Student: How does this 64-residue minibinder sit on its target, the bacterial ElaA protein?

Target sequence: MYLTIKRFEELSIEELYEILQIRVKVFVVEQNCPYQELDYKDQFSYHVILKDEQGIKAYLRVVDKGVSFEEVSIGRVLTADRGCGLGSRILSEGIKVAKEKMNADKIKIEAQSYAKGFYEKAGFRQVSDEFLEDGIQHILMVLG

Starting design: MEERIRRVFGEENAREAMHFFAQVRDPRVAQALLDYFREQAGGDPEAARELMIDAAERLFPLGR

Predicted structure:
């Protein structure tokens, strides 16, 4: 299993297509949640990818300061290999990218409310009330 | 279902758990998961929460 960390402009066309394909599959199709998944933030992000010879197994993007929030943000957190617990692994790599490559003091995320405990284990704390976004309840959480 | 979720997870964790079960489309799968959490947690709401957190990591996307 190989870890790849790339800016948008460093991605090949094939890598970009593969990322977008799995994101749409997971966040739009599997969640039955129609929304504009391509939001022009990919251009301002590091893309953090765990993959093997069969494809992407975990992914997230780390978004530059001043794009989603004043703080660096993490989003599009997914795993494709159920039962392996790769979510914690990919999140740890994303936090490392934020701190080491983007000089993050704080990391701010929009978390789906059902994932609150997952992010709390990584040290994030809830900083907002719940709000509805695209039919799913969310909270804001901060690390740092 | 809400009543059973409150029994398994306790009042402090019930809201989080209801969000988890809202993502489970098939009610038979939801019932099986709730029974699994109840059985494995042995009446401990915090143990049930830990099982649910692990399940969420394995079953659902984690952030948009």
């Amino acid at each position: 299993m190989y870890l790849t960390i790339k800016r948008f402009e460093e991605l090949s066309i094939e890598e970009l297509y593969e990322i977008l394909q799995i994101r749409v599959k997971v966040f739009v199709v599997e969640q039955n949640c129609p929304y504009q998944e391509l939001d022009y933030k990919d251009q301002f992000s590091y893309h953090v990818i765990l993959k093997d010879e069969q494809g992407i197994k975990a992914y997230l993007r780390v978004v530059d300061k001043g794009v989603s929030f004043e703080e660096v943000s993490i989003g599009r957190v997914l795993t494709a290999d159920r039962g392996c617990g790769l979510g914690s692994r990919i999140l740890s790599e994303g936090i490392k990218v934020a701190k080491e490559k983007m000089n993050a003091d704080k990391i701010k995320i929009e978390a789906q409310s059902y994932a609150k405990g997952f992010y709390e284990k990584a040290g994030f704390r809830q900083v907002s009330d719940e709000f509805l976004e695209d039919g799913i309840q969310h909270i804001l959480m901060v690390l740092g | 279902m809400e009543e059973r979720i409150r029994r398994v997870f306790g009042e402090e964790n019930a809201r989080e758990a209801m969000h988890f079960f809202a993502q489970v489309r098939d009610p038979r799968v939801a019932q099986a998961l709730l029974d699994y959490f109840r059985e494995q947690a042995g009446g401990d709401p915090e143990a049930a929460r830990e099982l649910m957190i692990d399940a969420a990591e394995r079953l659902f996307p984690l952030g948009r």

Tutor: Every structure here, and every gain or loss in binding, is computed rather than measured. The binder's second and fourth helices lie against the target surface around Tyr114 and Phe118. Its tail, Phe60 to Arg64, reaches target Phe27 and pairs backbone to backbone with target Arg76 and Val77.

Student: How do the binder mutations p.Glu57Lys and p.Phe60Tyr change predicted affinity?

Tutor: It falls, and no reliable pose emerges. Glu57 hydrogen-bonds to target Gly87 and Ser88, while Phe60 rests on target Tyr114. Lysine cannot accept those bonds, a plausible cause, though tyrosine's added hydroxyl may also matter.

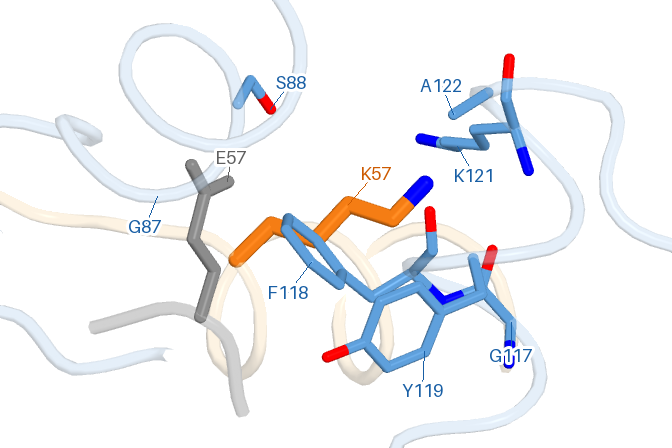
The p.Glu57Lys mutation overlaid on the earlier pose near target Gly87, Ser88 and Phe118, with the old side chain gray, the new orange and target residues blue. In every panel, a dashed line is a polar contact in that particular model; a bond that most other predictions lack is treated as absent in the text.

Student: Do p.Pro61Gly and p.Leu62Met improve complementarity?

Tutor: No, predicted binding worsens, and the placement becomes uncertain. Pro61 contacts target Val26 and Phe27, and Leu62 contacts target Val77 and Phe118. Both replacements are more flexible and may loosen the tail.

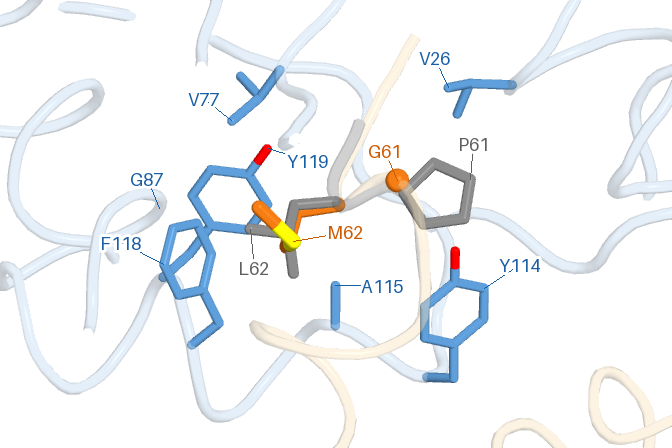
The p.Leu62Met and p.Pro61Gly mutations near target Val26, Val77 and Phe118.

Student: Does the variant with p.His19Ser and p.Arg64Met improve on the running best?

Tutor: Yes, predicted binding improves greatly, and it becomes the running best. Ser19, in the second helix, gives up histidine's bond to target Glu130 for one to the target's Tyr114 backbone. Met64 loses the salt bridge to target Asp134 but still lies against target Phe27, Tyr35 and Gln112. A closer-fitting serine or an uncharged side chain among those rings could explain the gain.

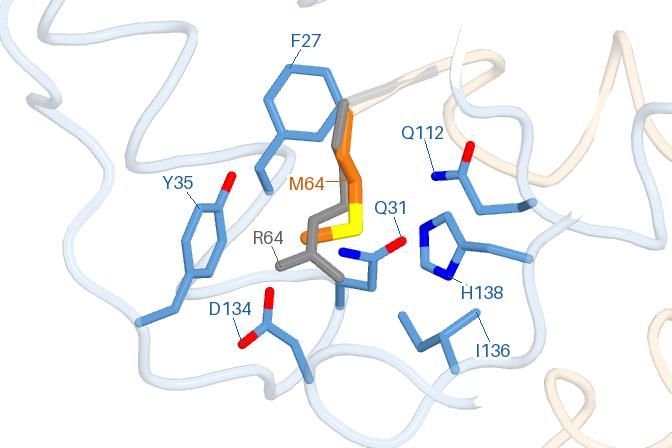
The p.Arg64Met mutation near target Phe27, Tyr35, Gln112 and Asp134.

Student: Would p.Arg15Glu, p.Arg49Asn and p.Leu62Gln help or hurt?

Tutor: They hurt predicted binding badly, leaving no dependable pose. Glu15 would put like charge beside target Glu130, Asn49 cannot keep the salt bridge to target Glu120, and Gln62 makes a hydrophobic contact polar. Any could be responsible.

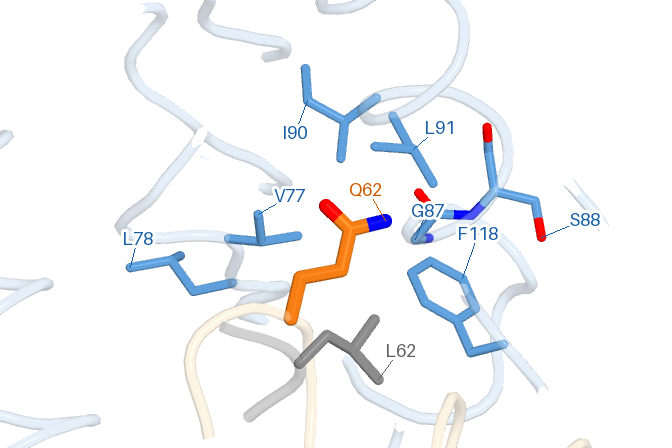
The p.Leu62Gln mutation overlaid on the earlier pose near target Val77 and Phe118.

Student: Would p.Ser19Pro and p.Phe60Met leave the binder binding any differently?

Tutor: Yes, far more weakly in the prediction, with no settled pose. Both original residues touch target Tyr114. Proline removes serine's hydroxyl and may bend the helix, while methionine lacks an aromatic face.

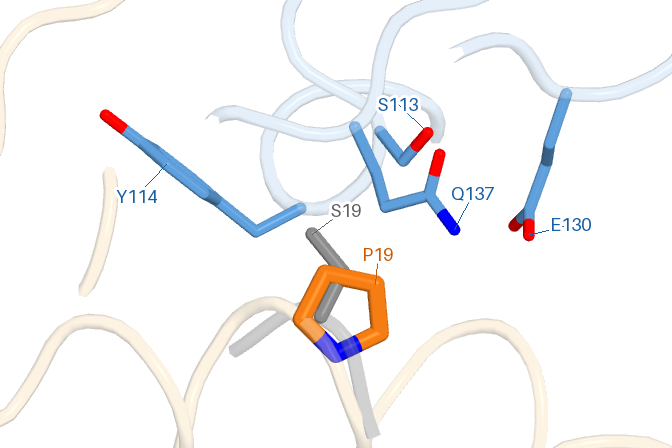
The p.Ser19Pro mutation near target Ser113 and Tyr114.

Student: My colleague thinks the p.Met18Leu, p.Val24Phe variant binds more poorly. Is that true?

Tutor: No, it is predicted to bind more strongly and becomes the running best. Neither position, in the second helix and the following loop, steadily touches the target. Elsewhere, binder Ile53 regains contact with target Phe118, and Glu57 its bond to target Gly87, so the benefit may come through the binder's own packing.

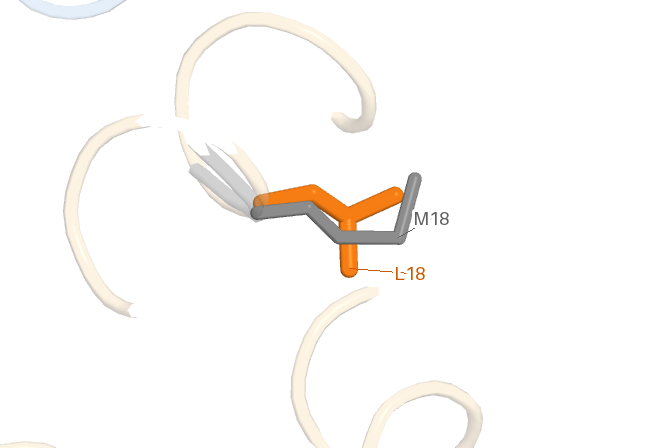
The p.Met18Leu mutation, with no target residue close enough to draw.

Student: What happens to predicted affinity with p.Gln23His and p.Leu34Ala?

Tutor: It falls steeply. His23 touches target Tyr114 as glutamine did, and position 34, in the third helix, stays off the interface. Binder Glu57 and Arg58 lose contacts with target Gly85 and Gly83. Shrinking the leucine might unsettle the fold, but the contacts do not establish that.

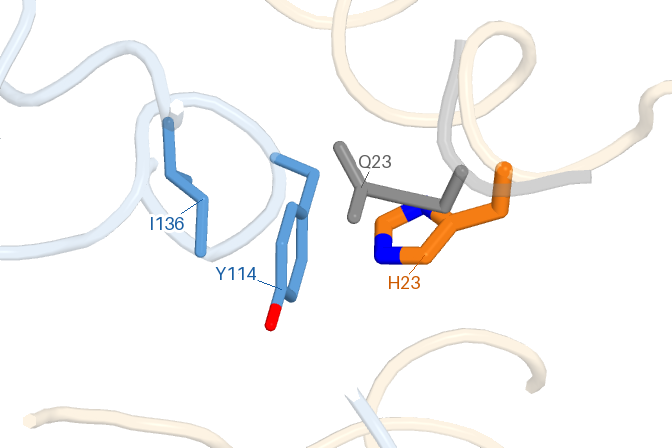
The p.Gln23His mutation near target Tyr114 and Ile136.

Student: Do p.Leu62Met and p.Met64Phe improve the fit?

Tutor: No, modelled binding is much worse. Met62 leaves target Val77 and Phe118 for Tyr114. Phe64 still reaches target Phe27 and Tyr35, but the backbone bonds from these positions to target Val77 and Arg76 vanish. The new shapes seem to pull the tail out of register.

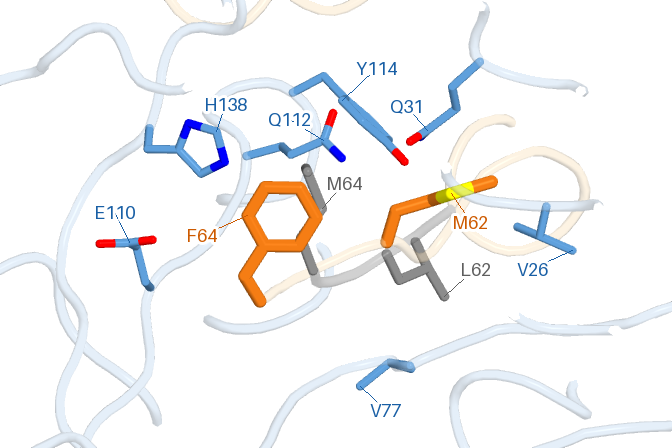
The p.Met64Phe and p.Leu62Met mutations near target Val77, Gln112, Tyr114 and His138.

Student: Compared with the running best, do p.Phe20Trp and p.Arg25Ser improve binding?

Tutor: No, predicted binding declines sharply, without a trustworthy pose. Phe20 only grazes target Tyr114, and Arg25, in a loop, has no lasting target contact, so the contacts leave this unexplained.

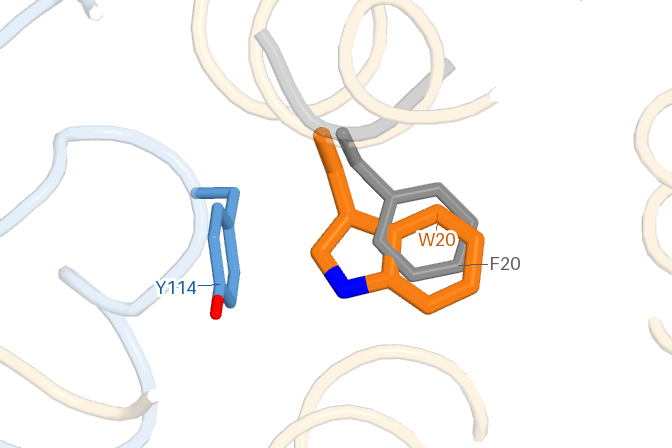
The p.Phe20Trp mutation near target Tyr114.

Student: Do p.Ala56Glu, p.Pro61Tyr and p.Met64Ile help or hurt?

Tutor: They hurt greatly in the prediction, and the pose is unresolved. Glu56 adds charge near target Tyr114, Tyr61 replaces the compact ring against target Val26 and Phe27, and branched Ile64 may fit poorly where methionine meets target Tyr35.

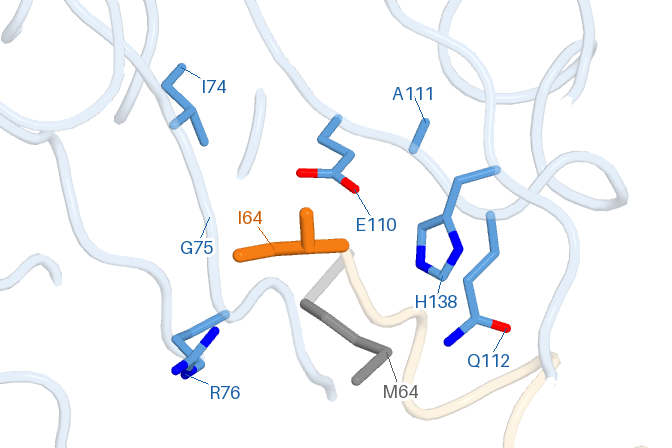
The p.Met64Ile mutation near target Arg76, Gln112 and His138.

Student: Would p.Glu50Phe and p.Leu62Phe alter binding?

Tutor: Yes, it is expected to be far weaker, with no convincing placement. Phe50 cannot form the salt bridge to target Lys121, and Phe62 may be too bulky between target Val77 and Phe118.

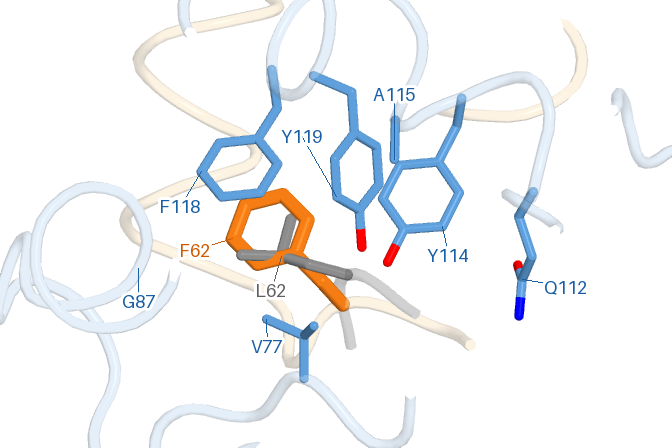
The p.Leu62Phe mutation near target Val77, Phe118 and Tyr119.

Student: Is my colleague right that p.Gln23His, p.Ala41Phe and p.Met52Leu together weaken binding?

Tutor: No, predicted binding strengthens, making this the running best. His23 now hydrogen-bonds to target Gln31 and touches target Ile136 as well as Tyr114. Phe41, in the third helix, stays off the target, while Leu52, in the fourth, brushes target Tyr114. His23 also appears in the poor variant with p.Leu34Ala, so its value probably depends on its surroundings.

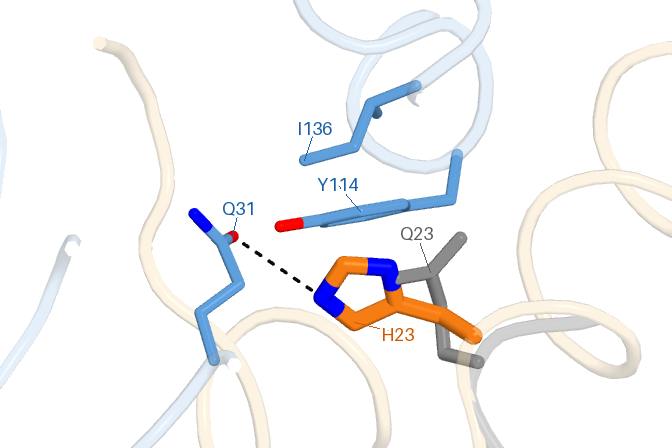
The p.Gln23His mutation near target Gln31, Tyr114 and Ile136.

Student: Describe the change in predicted affinity from p.Glu57Leu and p.Leu59Glu.

Tutor: It drops a long way, and the pose is uncertain. Leu57 cannot hydrogen-bond to the target's Gly87 and Ser88 backbone. Leu59 makes no steady target contact, though a charge there might disturb the fourth helix.

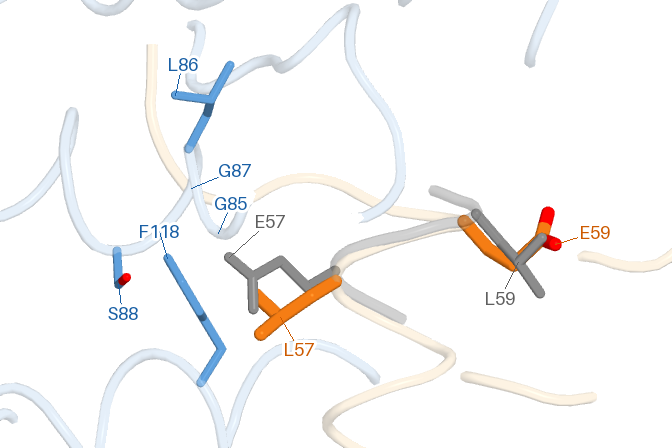
The p.Glu57Leu and p.Leu59Glu mutations overlaid on the earlier pose near target Gly87 and Ser88.

Student: Is complementarity better with p.Glu50Met and p.Phe60Ala?

Tutor: No, computed binding is much worse, with no firm placement. The variant removes both the charge that pairs with target Lys121 and the ring against target Tyr114, and either could matter.

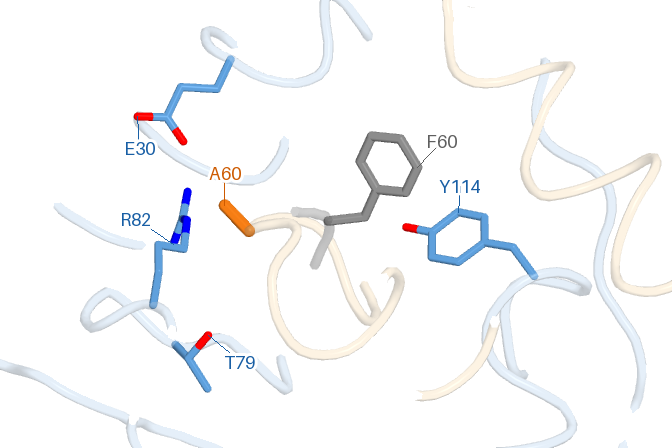
The p.Phe60Ala mutation overlaid on the earlier pose near target Arg82 and Tyr114.

Student: Does the p.Glu16Gln, p.Ser19Trp variant outdo the running best?

Tutor: No, predicted binding declines greatly. Gln16, in the second helix, trades glutamate's bond to the target's Gly117 backbone for one to Tyr114. Trp19 reaches target Glu130 and Gln137 but loses serine's backbone bond, and binder His23 loses its bond to target Gln31. Extra bulk may displace the helix.

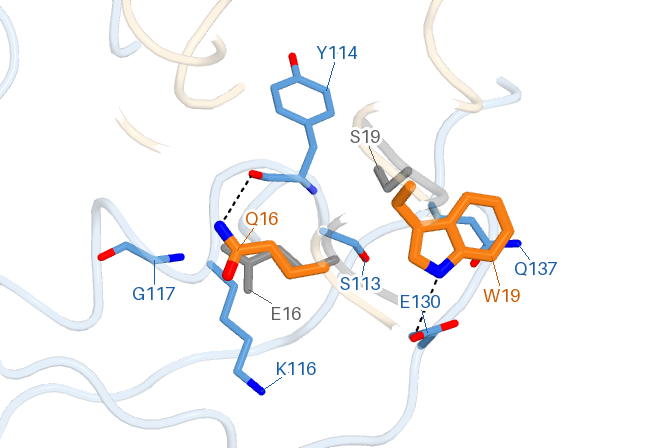
The p.Ser19Trp and p.Glu16Gln mutations near target Tyr114, Gly117 and Glu130.

Student: Would p.Arg15Asn with p.Glu16Gln help or hurt?

Tutor: They hurt predicted binding considerably. Asn15 touches target Glu130 without arginine's salt bridge. Gln16 stays against target Tyr114 and Lys116 but again lacks the bond to target Gly117. The charges probably matter, although neither is changed alone.

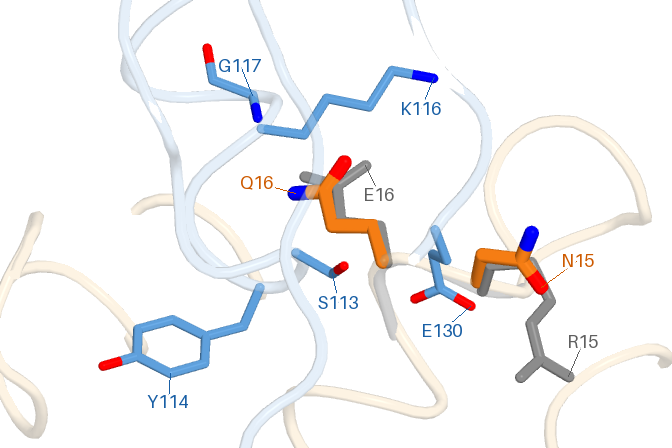
The p.Glu16Gln and p.Arg15Asn mutations near target Lys116, Gly117 and Glu130.

Student: Would binding differ with p.Ile53Tyr and p.Arg58Gln?

Tutor: Yes, it is modelled as much weaker, with no reliable pose. In the fourth helix, Ile53 nestles against target Gly117, Phe118 and Lys121, where tyrosine may lack room. Gln58 shortens and neutralizes the side chain touching target Gly83.

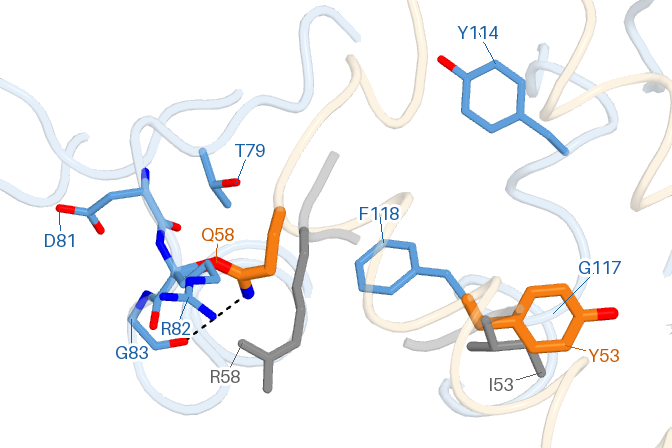
The p.Ile53Tyr and p.Arg58Gln mutations near target Gly83, Gly117 and Phe118.

Student: My colleague expects poorer binding from p.Glu57Asp and p.Met64Tyr. Is that so?

Tutor: Yes, predicted binding is far poorer, and the placement is unclear. Aspartate keeps the charge but may not reach the target's Gly87 and Ser88 backbone. Tyr64, like Phe64 earlier, may crowd the site beside target Phe27 and Tyr35.

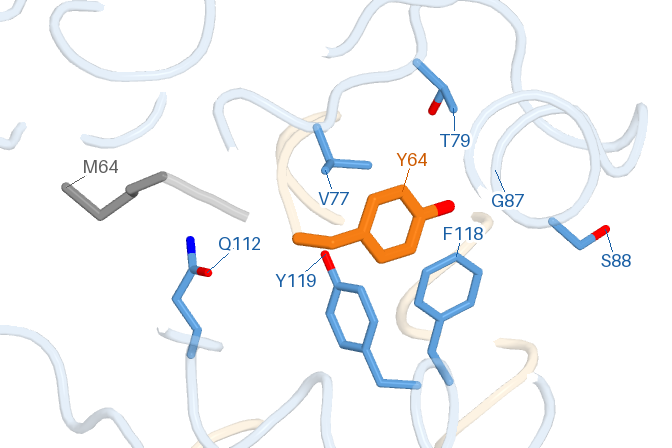
The p.Met64Tyr mutation overlaid on the earlier pose near target Val77, Gln112 and Phe118.

Student: How does predicted affinity respond to p.Phe20Trp and p.Arg25His?

Tutor: It falls. Trp20 only skims target Tyr114, as phenylalanine does, and His25 loses arginine's faint contact with target Glu30 and Asn32. Binder Glu57 gains a bond to target Ser88, but His23 loses target Gln31 and Ile136, which may account for the decline.

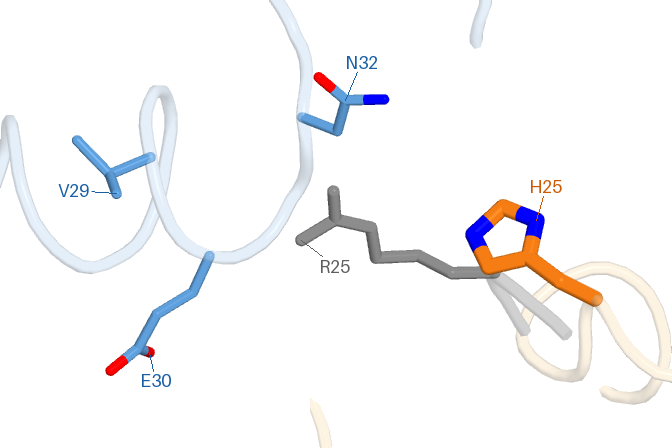
The p.Arg25His mutation near target Val29, Glu30 and Asn32.

Student: Which design is best overall?

Tutor: The one carrying p.Met18Leu, p.His19Ser, p.Gln23His, p.Val24Phe, p.Ala41Phe, p.Met52Leu and p.Arg64Met. It is predicted to bind far better than the start, and its modelled interface is confident.

Final design: MEERIRRVFGEENAREALSFFAHFRDPRVAQALLDYFREQFGGDPEAARELLIDAAERLFPLGM

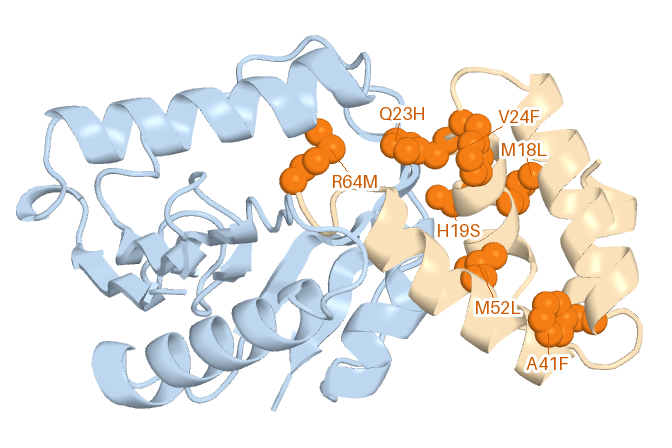
The final complex, with the target pale blue, the binder pale orange and side chains differing from the start as orange spheres.

Student: What does this target want from a binder?

Tutor: The predictions favor a tail that pairs with the backbone of target Arg76 and Val77, with binder Phe60 on target Tyr114, a rigid Pro61, an aliphatic Leu62 against target Phe118, and a flexible, uncharged Met64 beside target Phe27 and Tyr35.

On the binder's helices, they favor small, polar Ser19, compact, hydrophobic Ile53, and glutamates at 16 and 57 to accept target backbone hydrogen bonds. His23 is favored where it can reach target Gln31. Binder Arg15, Arg49 and Glu50 supply opposite charges for target Glu130, Glu120 and Lys121, respectively. Hydrophobic changes away from the interface may also help.

They disfavor removing those charges, shortening Glu57, replacing Pro61 or Leu62, and putting large rings at binder positions 19, 53 or 64. Every variant combines mutations, so each single-position preference remains an inference.